# What makes a nanobody fit RsiW? Working through the mutants one by one

The target is the anti-sigma factor RsiW from Rhizobium; the chain shown may be only one domain of it.

Target sequence: MRADGSDALKLLASATIGGSVAIPDLTKAGYRLMGGRVVPTSHGSGFMLMYDNDKGSRLVMLTRRMKVDQDKQMVASDQRDIRAWSWASNGLGYSLVGAIGSDDLHPIADEIRSQI

Starting nanobody, numbered sequentially along the chain: EVQLVESGGGLVQPGGSLRLSCAASGFTLSNSVMAWFRQAPGKEREGVSGINLSGGSFYYADSVKGRFTISSDNAKNTVYLQMNSLRPEDTAVYYCARLTSTIYGPVDTRDLAYWGKGTLVTVSS

The two are predicted to dock like this:
Amino acid sequence: MRADGSDALKLLASATIGGSVAIPDLTKAGYRLMGGRVVPTSHGSGFMLMYDNDKGSRLVMLTRRMKVDQDKQMVASDQRDIRAWSWASNGLGYSLVGAIGSDDLHPIADEIRSQI
Amino acid sequence: EVQLVESGGGLVQPGGSLRLSCAASGFTLSNSVMAWFRQAPGKEREGVSGINLSGGSFYYADSVKGRFTISSDNAKNTVYLQMNSLRPEDTAVYYCARLTSTIYGPVDTRDLAYWGKGTLVTVSS
Repeated sequence: MRADGSDALKLLASATIGGSVAIPDLTKAGYRLMGGRVVPTSHGSGFMLMYDNDKGSRLVMLTRRMKVDQDKQMVASDQRDIRAWSWASNGLGYSLVGAIGSDDLHPIADEIRSQI
Repeated sequence: EVQLVESGGGLVQPGGSLRLSCAASGFTLSNSVMAWFRQAPGKEREGVSGINLSGGSFYYADSVKGRFTISSDNAKNTVYLQMNSLRPEDTAVYYCARLTSTIYGPVDTRDLAYWGKGTLVTVSS
């Protein structure tokens, strides 16, 4: 992701959701920011960030505005090879999704939460 | 053909106000994410404000929060930026943009939005 592309990404995410949306830096965990996109949800527009690493692992972080559960502690979700950690803070809901083990995903979710 | 035409720039004293307009043609504003960027001499183009016209949510950079207001008039297919309490640091060419819904990979950011030609705002005594 080029620097000017990163600024456009933050603006797109922030305008989509309303309010300043952080773009987490996951380079400490070996993940590069690849971009993002607007995603429709049943409750309005959300924003998806996409990351990958040198081993072909991909992570997705979904952000959306929450009508209920405005603050919610982190909850794990497992479906076959797909792991997710979801939480909510200050009216925004977050889901970090990946096909890596929950023990590996949890510290990445913690890192995101420290940057938000 | 998508076109965005900015107007309303000019010379203004510190503390003054200007309203920029962005007239869109070739598409309807609804369901678009529209944004204002600015580029000061010798600096990179930076995001100023954005509005998601499918839900009415909006964003402001910290440097302009409380002073600038983004809005739209769908009947006129026009987006506005009301700029109050202007400072010399706000001097820049202001660009209107229609952002794509996806930004991915190492692509030229000029291809990630439809851009206007810009309008110059100079804040000086």

All the structures and binding outcomes below are computed, not measured, so whether any of these designs really binds is unknown.

## 1. Gly50Thr/Leu99Phe/Thr109Arg

The first mutant changes one CDR2 residue and two in CDR3. In the starting design, Gly50 only brushes the target's helix at Leu11 and Ala15. Leu99 packs against Leu11 and Leu12, and Thr109 sits against Asp4 and Gly5.

The Gly50Thr/Leu99Phe/Thr109Arg mutation is predicted to compromise affinity for the target. The starting design stays the running best.

The model finds no reliable placement for this mutant, so there are no new contacts to read. One possible reason is that Thr50 adds bulk where glycine had no side chain, but the three mutations aren't separated.

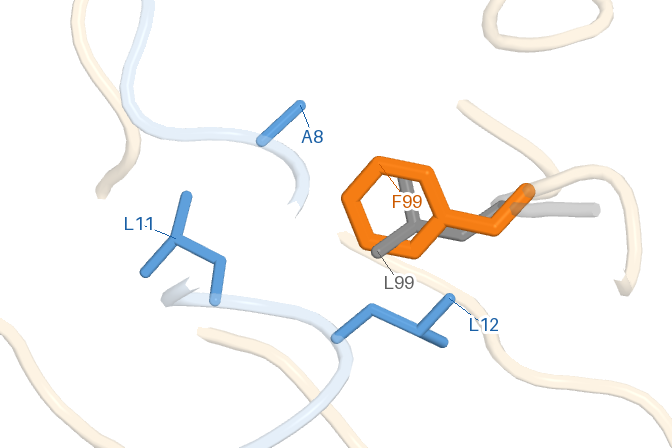
Leu99Phe near target residues Ala8, Leu11 and Leu12, with the old side chain in gray, the new one in orange and the target in blue. Only one of the repeated predictions is pictured each time, with dashes for its possible hydrogen bonds; the description keeps to bonds found in a majority of the models.

## 2. Gly105Arg

This is a single mutation in CDR3. Gly105 has no side chain to offer, but its backbone hydrogen-bonds with the backbone of the target's Met34, on a strand.

The binder bearing Gly105Arg is predicted to engage the target about as tightly as the running best does. With no gain, it isn't carried forward.

Arg105 makes only slight contact with Met34, and the backbone hydrogen bond is gone. Nearby, Ser101 loses its contacts with Val38 and Thr102 its packing on Arg37, while Ser101 now packs on Arg37 and Leu112 on Leu9. Perhaps these gains and losses roughly cancel.

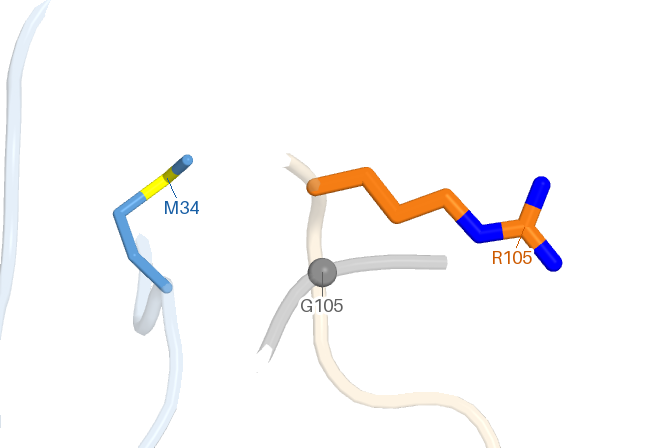
Gly105Arg beside the target's Met34.

## 3. Gly50Gln/Ile51Arg/Ser101Val

Two neighbors in CDR2 change along with one CDR3 residue. Gly50 grazes Leu11 and Ala15, and Ile51 grazes Ala15. Ser101 packs on Val38 and pairs with it backbone to backbone.

For this binder, Gly50Gln/Ile51Arg/Ser101Val is predicted to hinder binding severely. The starting design remains the running best.

Again the model can't settle the mutant on the target. Arg51 may be part of the trouble, since it puts a positive charge near nonpolar Ala15. The trial can't say how much each mutation contributes.

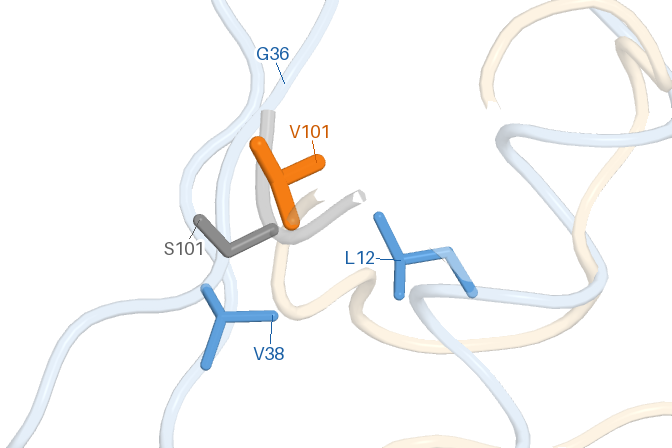
Ser101Val laid onto the earlier design's pose, near target residues Leu12, Gly36 and Val38.

## 4. Gly50Trp/Ser54His/Ser57Leu

All three mutations fall in CDR2. Gly50 lies lightly against Leu11 and Ala15, and Ser54 lightly against Ser45. Ser57 does more: its side chain hydrogen-bonds to the backbone of Thr16, near the end of the target's helix.

Probably, Gly50Trp/Ser54His/Ser57Leu leaves the binder binding the target far less tightly, according to the model. The running best doesn't change.

No dependable pose comes out. Leu57 can't replace the side-chain hydrogen bond that Ser57 made, which may contribute, though the other two mutations could matter as much or more.

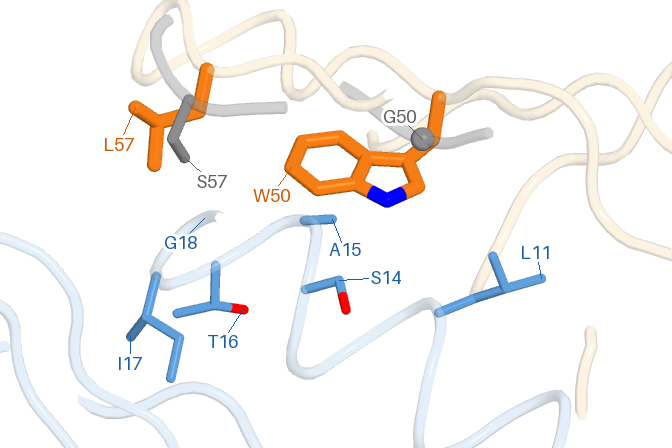
Ser57Leu and Gly50Trp near the target's helix, including Leu11, Ala15 and Thr16.

## 5. Asn52Phe/Leu99Ile/Ser101Asp

Here one CDR2 residue and two CDR3 residues change. Asn52 packs on Thr16 and hydrogen-bonds to its backbone through its side chain. Leu99 packs on Leu11 and Leu12, and Ser101 packs on and backbone-pairs with Val38.

Curator note — with Asn52Phe/Leu99Ile/Ser101Asp in place, the binder plausibly binds the target worse, as predicted. The starting design is still the one to build on.

The mutant has no pose worth trusting. Asp101 would set a negative charge against nonpolar Val38, a likely mismatch, but the trio gives no way to assign blame.

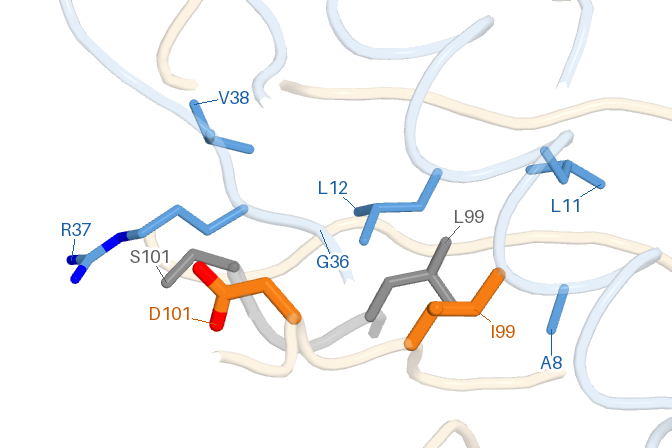
Ser101Asp and Leu99Ile near target residues Leu11, Leu12, Arg37 and Val38.

## 6. Asn52Leu/Ser57Asn/Tyr104Phe

Asn52 and Ser57, both in CDR2, each reach the backbone of Thr16 with a side-chain hydrogen bond. Tyr104, in CDR3, packs on Met34 and Met50 and hydrogen-bonds to Arg58.

The Asn52Leu/Ser57Asn/Tyr104Phe mutation is predicted to boost affinity for the target. This mutant becomes the running best.

Leu52 gives up its hydrogen bond and packs on Ala15. Asn57 hydrogen-bonds to the backbone of Ala15 and Thr16 and also packs on Ala15 and Gly18. Phe104 loses the bond to Arg58 but keeps both methionines. The longer, still polar Asn57 may help by reaching more of the helix end, although the three mutations arrive together.

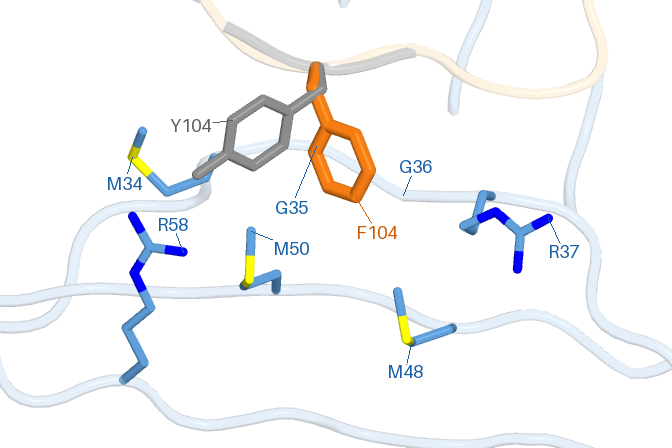
Tyr104Phe near target residues Met34, Arg37, Met50 and Arg58.

## 7. Thr102Glu/Phe104Asp

Both mutations are in CDR3, on top of the new running best. Thr102 packs on the target's Arg37, and Phe104 packs on Met34 and Met50.

The binder bearing Thr102Glu/Phe104Asp is predicted to engage the target far less tightly than the running best does. It is dropped.

The model offers no convincing pose. Asp104 would swap a nonpolar aromatic ring for a negative charge beside two methionines, which is a plausible cause, but the pair alone doesn't prove it.

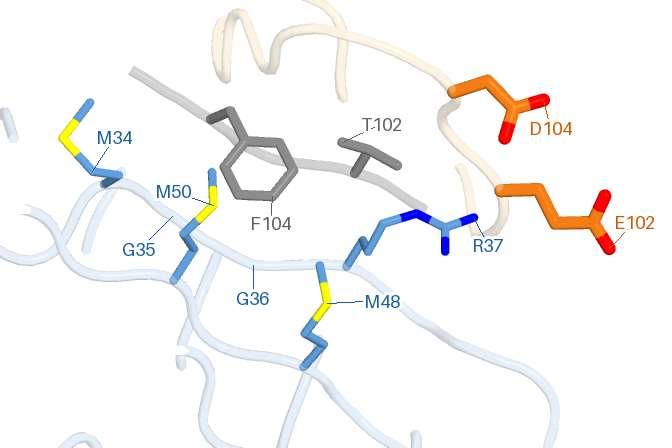
Phe104Asp and Thr102Glu laid onto the earlier design's pose, near target residues Met34, Arg37 and Met50.

## 8. Gly50Leu

This mutant changes only Gly50 in CDR2, which touches Leu11 lightly.

For this binder, Gly50Leu is predicted to hinder binding severely. The running best keeps its glycine.

The predicted pose falls apart, so no contacts can be listed for Leu50. Leucine is nonpolar, like the Leu11 it would face, so polarity is an unlikely culprit. Size is the better guess: there may be no room here for a side chain.

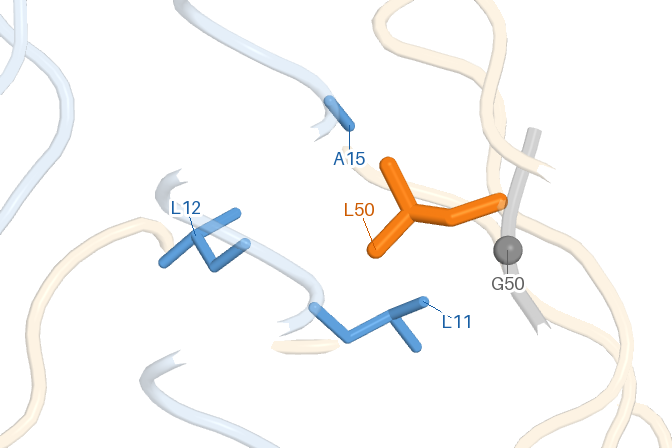
Gly50Leu near target residues Leu11, Leu12 and Ala15.

## 9. Phe104Asp

Phe104Asp is now tested without a partner. In the running best, Phe104 packs on Met34 and Met50.

Probably, Phe104Asp leaves the binder binding the target less tightly, the model suggests. Phe104 stays.

Asp104 holds no lasting contact with the target. Ser101 loses its backbone pairing with Val38, and Ile103 loses its packing on Ala8 and Leu9; Val107 gains only Leu33. A charged side chain is likely a poor substitute for an aromatic one against methionines.

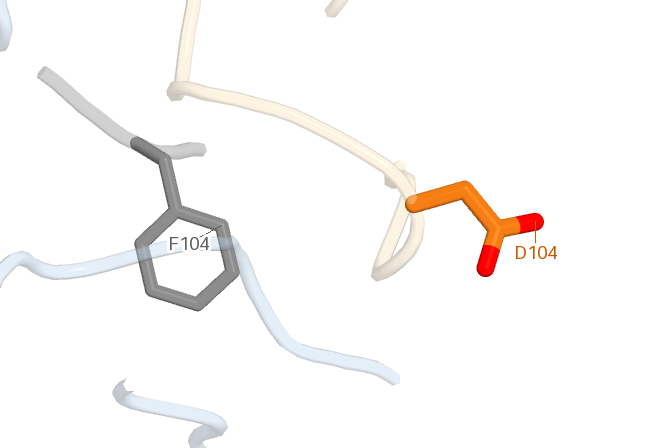
Phe104Asp, with the old binder laid onto the new pose and no target residue close enough to be drawn.

## 10. Ser101Ala/Thr109Tyr/Leu112Ile

All three positions are in CDR3. Ser101 packs on and backbone-pairs with Val38, Thr109 hydrogen-bonds to Arg2 and Asp4, and Leu112 packs on Asp4, Gly5 and Ala8.

Curator note — with Ser101Ala/Thr109Tyr/Leu112Ile in place, the binder plausibly binds the target worse, by the model's estimate. The running best stands.

Ala101 only skims Leu12, Gly36 and Arg37. Tyr109 packs on Gly5 without the old hydrogen bonds, and Ile112 keeps Gly5 and Ala8. Ile103, though unmutated, loses its packing on Ala8, Leu9 and Leu12. That lost nonpolar contact may explain much of the drop, but not which mutation causes it.

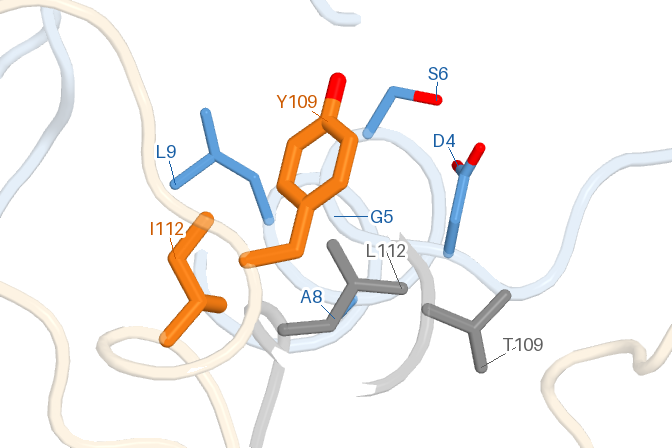
Thr109Tyr and Leu112Ile, with the old binder laid onto the new pose, near target residues Asp4, Gly5, Ala8 and Leu9.

## 11. Thr102Glu

Thr102Glu, one half of the pair in trial 7, is now on its own. Thr102 packs on the target's Arg37.

The Thr102Glu mutation is predicted to boost affinity for the target. It is carried forward in the new running best.

Glu102 packs on the same arginine. What changes is the charge: a negative side chain now faces a positive one, and that attraction is the likely reason for the gain.

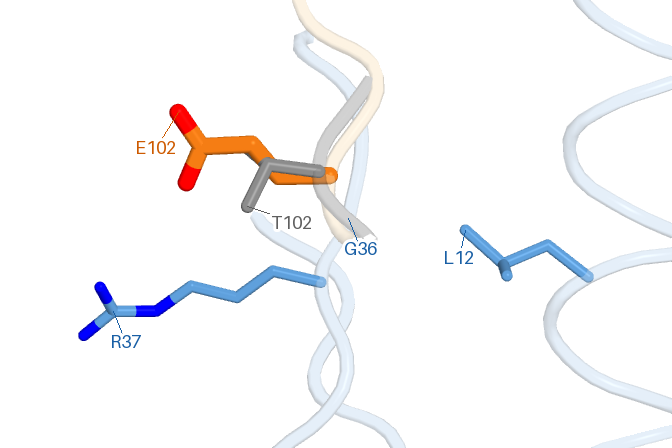
Thr102Glu near target residues Leu12, Gly36 and Arg37.

## 12. Phe58Trp/Tyr59Phe/Phe104Ile

Two CDR2 residues and one CDR3 residue change. Phe58 lies loosely over Ser14, Gly18 and Gly19. Tyr59 packs on Leu11, Ser14, Ala15 and Ser20, and Phe104 packs along the strand from Met34 to Arg37.

The binder bearing Phe58Trp/Tyr59Phe/Phe104Ile is predicted to engage the target less tightly than the running best does. None of the three is kept.

Trp58 still touches only lightly, now reaching Ala15 too. Phe59 loses Leu11. Ile104 packs on Gly35, Gly36 and Met50 but no longer on Met34 or Arg37. Losing the aromatic ring at 104 may hurt, though the mutations aren't isolated.

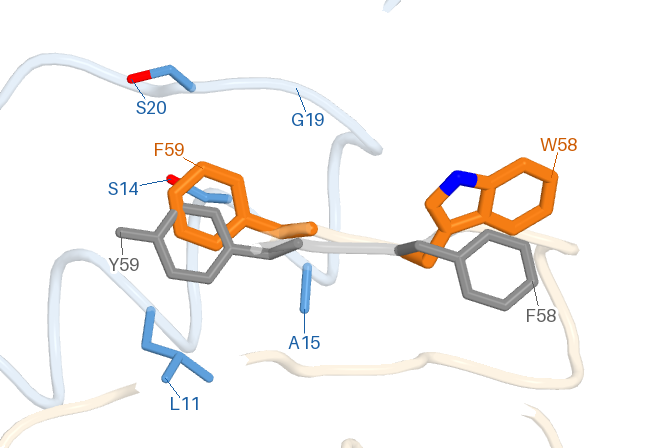
Tyr59Phe and Phe58Trp near target residues Leu11, Ser14, Ala15 and Ser20.

## 13. Gly55Ser/Gly105Leu

Gly55, in CDR2, has no lasting contact with the target. Gly105, in CDR3, pairs with the backbone of Met34.

For this binder, Gly55Ser/Gly105Leu is predicted to help binding. The double mutant becomes the running best.

Ser55 still touches nothing consistently. Leu105 keeps the backbone pairing and adds packing on Leu33 and Met34, while Phe104 gives up Met34, Gly35 and Gly36. The new nonpolar contact at 105 probably outweighs that loss.

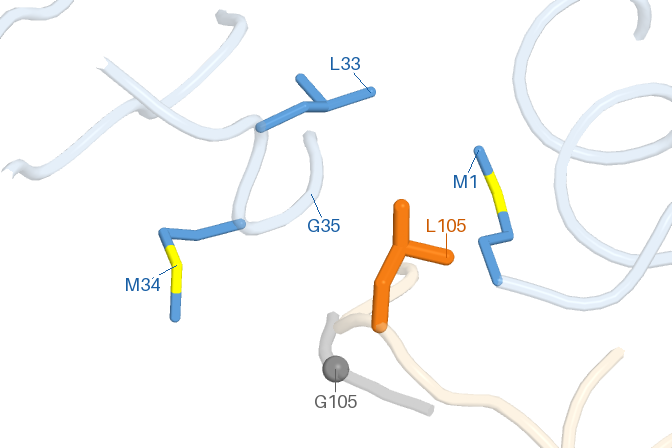
Gly105Leu near target residues Met1, Leu33, Met34 and Gly35.

## 14. Phe58Thr/Thr100His/Ser101Leu

Phe58, in CDR2, rests lightly on Ser14, Ala15, Gly18 and Gly19. In CDR3, Thr100 grazes Leu12, and Ser101 pairs with the backbone of Val38.

Probably, Phe58Thr/Thr100His/Ser101Leu leaves the binder binding the target more tightly, in the model's view. It is the new running best.

Thr58 and His100 touch the same residues as before, just as lightly. Leu101 keeps the backbone pairing and adds packing on Val38. That nonpolar match is the clearest candidate for the gain, but the other two mutations can't be ruled out.

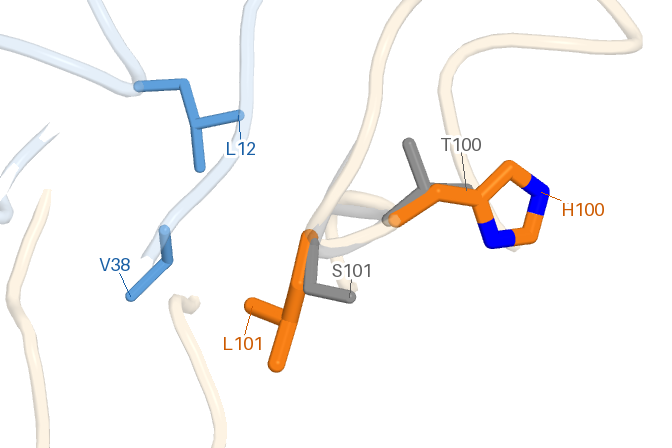
Ser101Leu and Thr100His near target residues Leu12 and Val38.

## 15. Ala35Leu/Leu99Glu

Ala35, in CDR1, packs on the target's Leu11. Leu99, in CDR3, packs on Leu12.

Curator note — with Ala35Leu/Leu99Glu in place, the binder plausibly binds the target much worse, again as a prediction. The running best is unchanged.

The model can't place this mutant with any confidence. Glu99 would bring a charge to a nonpolar stretch of helix, a likely problem. Whether Leu35 adds to it is unresolved.

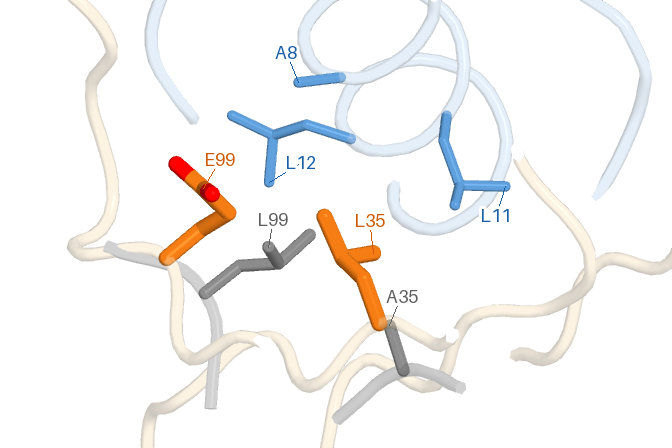
Leu99Glu and Ala35Leu near target residues Ala8, Leu11 and Leu12.

## 16. Thr58Ile/Ile103Leu/Leu105Phe

Thr58 skims Ser14, Ala15, Gly18 and Gly19. Ile103 packs on Ala8, Leu9 and Leu12 and backbone-pairs with Gly36. Leu105 packs on Gly5, Leu33 and Met34 and backbone-pairs with Met34.

The Thr58Ile/Ile103Leu/Leu105Phe mutation is predicted to spare affinity for the target, with no clear change either way. The running best is kept.

Ile58 and Leu103 repeat the old contacts. Phe105 keeps its predecessor's and adds Met1, Leu9 and Gly35. The contacts don't explain why this wider reach brings no predicted gain.

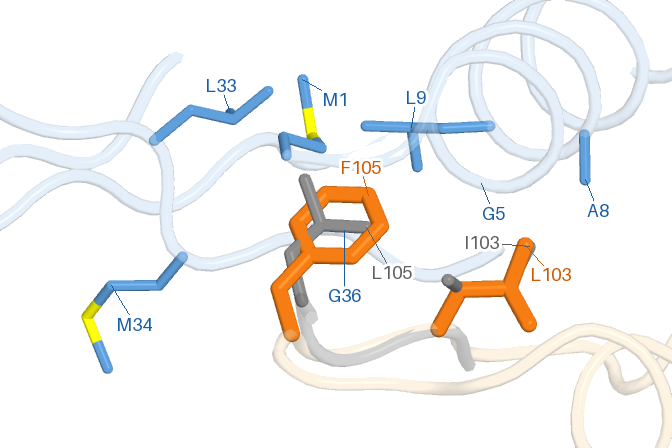
Leu105Phe and Ile103Leu near target residues Met1, Leu9, Leu33, Met34 and Gly36.

## The overall best

The best design is the mutant from trial 14, predicted to bind far better than the starting nanobody.

Final sequence: EVQLVESGGGLVQPGGSLRLSCAASGFTLSNSVMAWFRQAPGKEREGVSGILLSSGNTYYADSVKGRFTISSDNAKNTVYLQMNSLRPEDTAVYYCARLHLEIFLPVDTRDLAYWGKGTLVTVSS

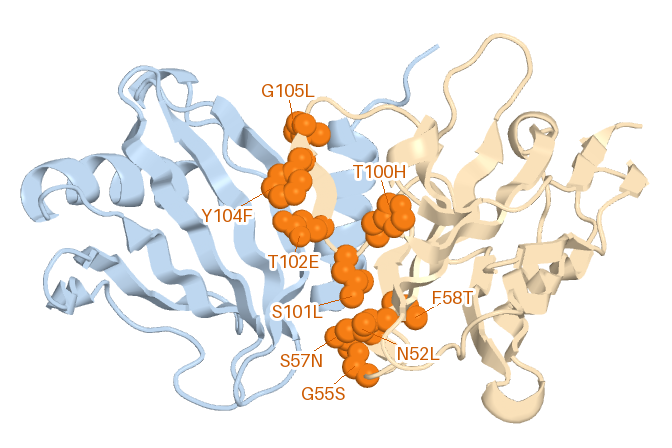
The whole final complex, with the target in pale blue, the binder in pale orange and the side chains that differ from the start as orange spheres.

## What this target wants from a binder

The predictions favor a nonpolar core against the target's helix. Val33, Ala35, Phe37, Leu99 and Ile103 cover Ala8, Leu11 and Leu12. Keep Leu99: Phe, Ile and Glu all appear in weaker mutants, though never alone. Leucine looks interchangeable with isoleucine at 103.

Keep Gly50. Every replacement tried there scores worse, and Gly50Leu does so by itself. At 57, favor a polar side chain that can hydrogen-bond to the helix end, as Asn57 does. Tyr59 also packs well there, and its one replacement came in a weaker trio.

Along the strand, Glu102 suits Arg37; this is the cleanest gain, and the final model shows a salt bridge. Position 104 favors an aromatic residue near Met50, and Asp is a poor choice there. Leucine at 101 and 105 suits Val38 and Leu33/Met34, though both arrived with other mutations. Phe105 seems tolerated, while Arg105 gained nothing over glycine.

Above all, avoid bulk at 50 and charge facing the nonpolar patches.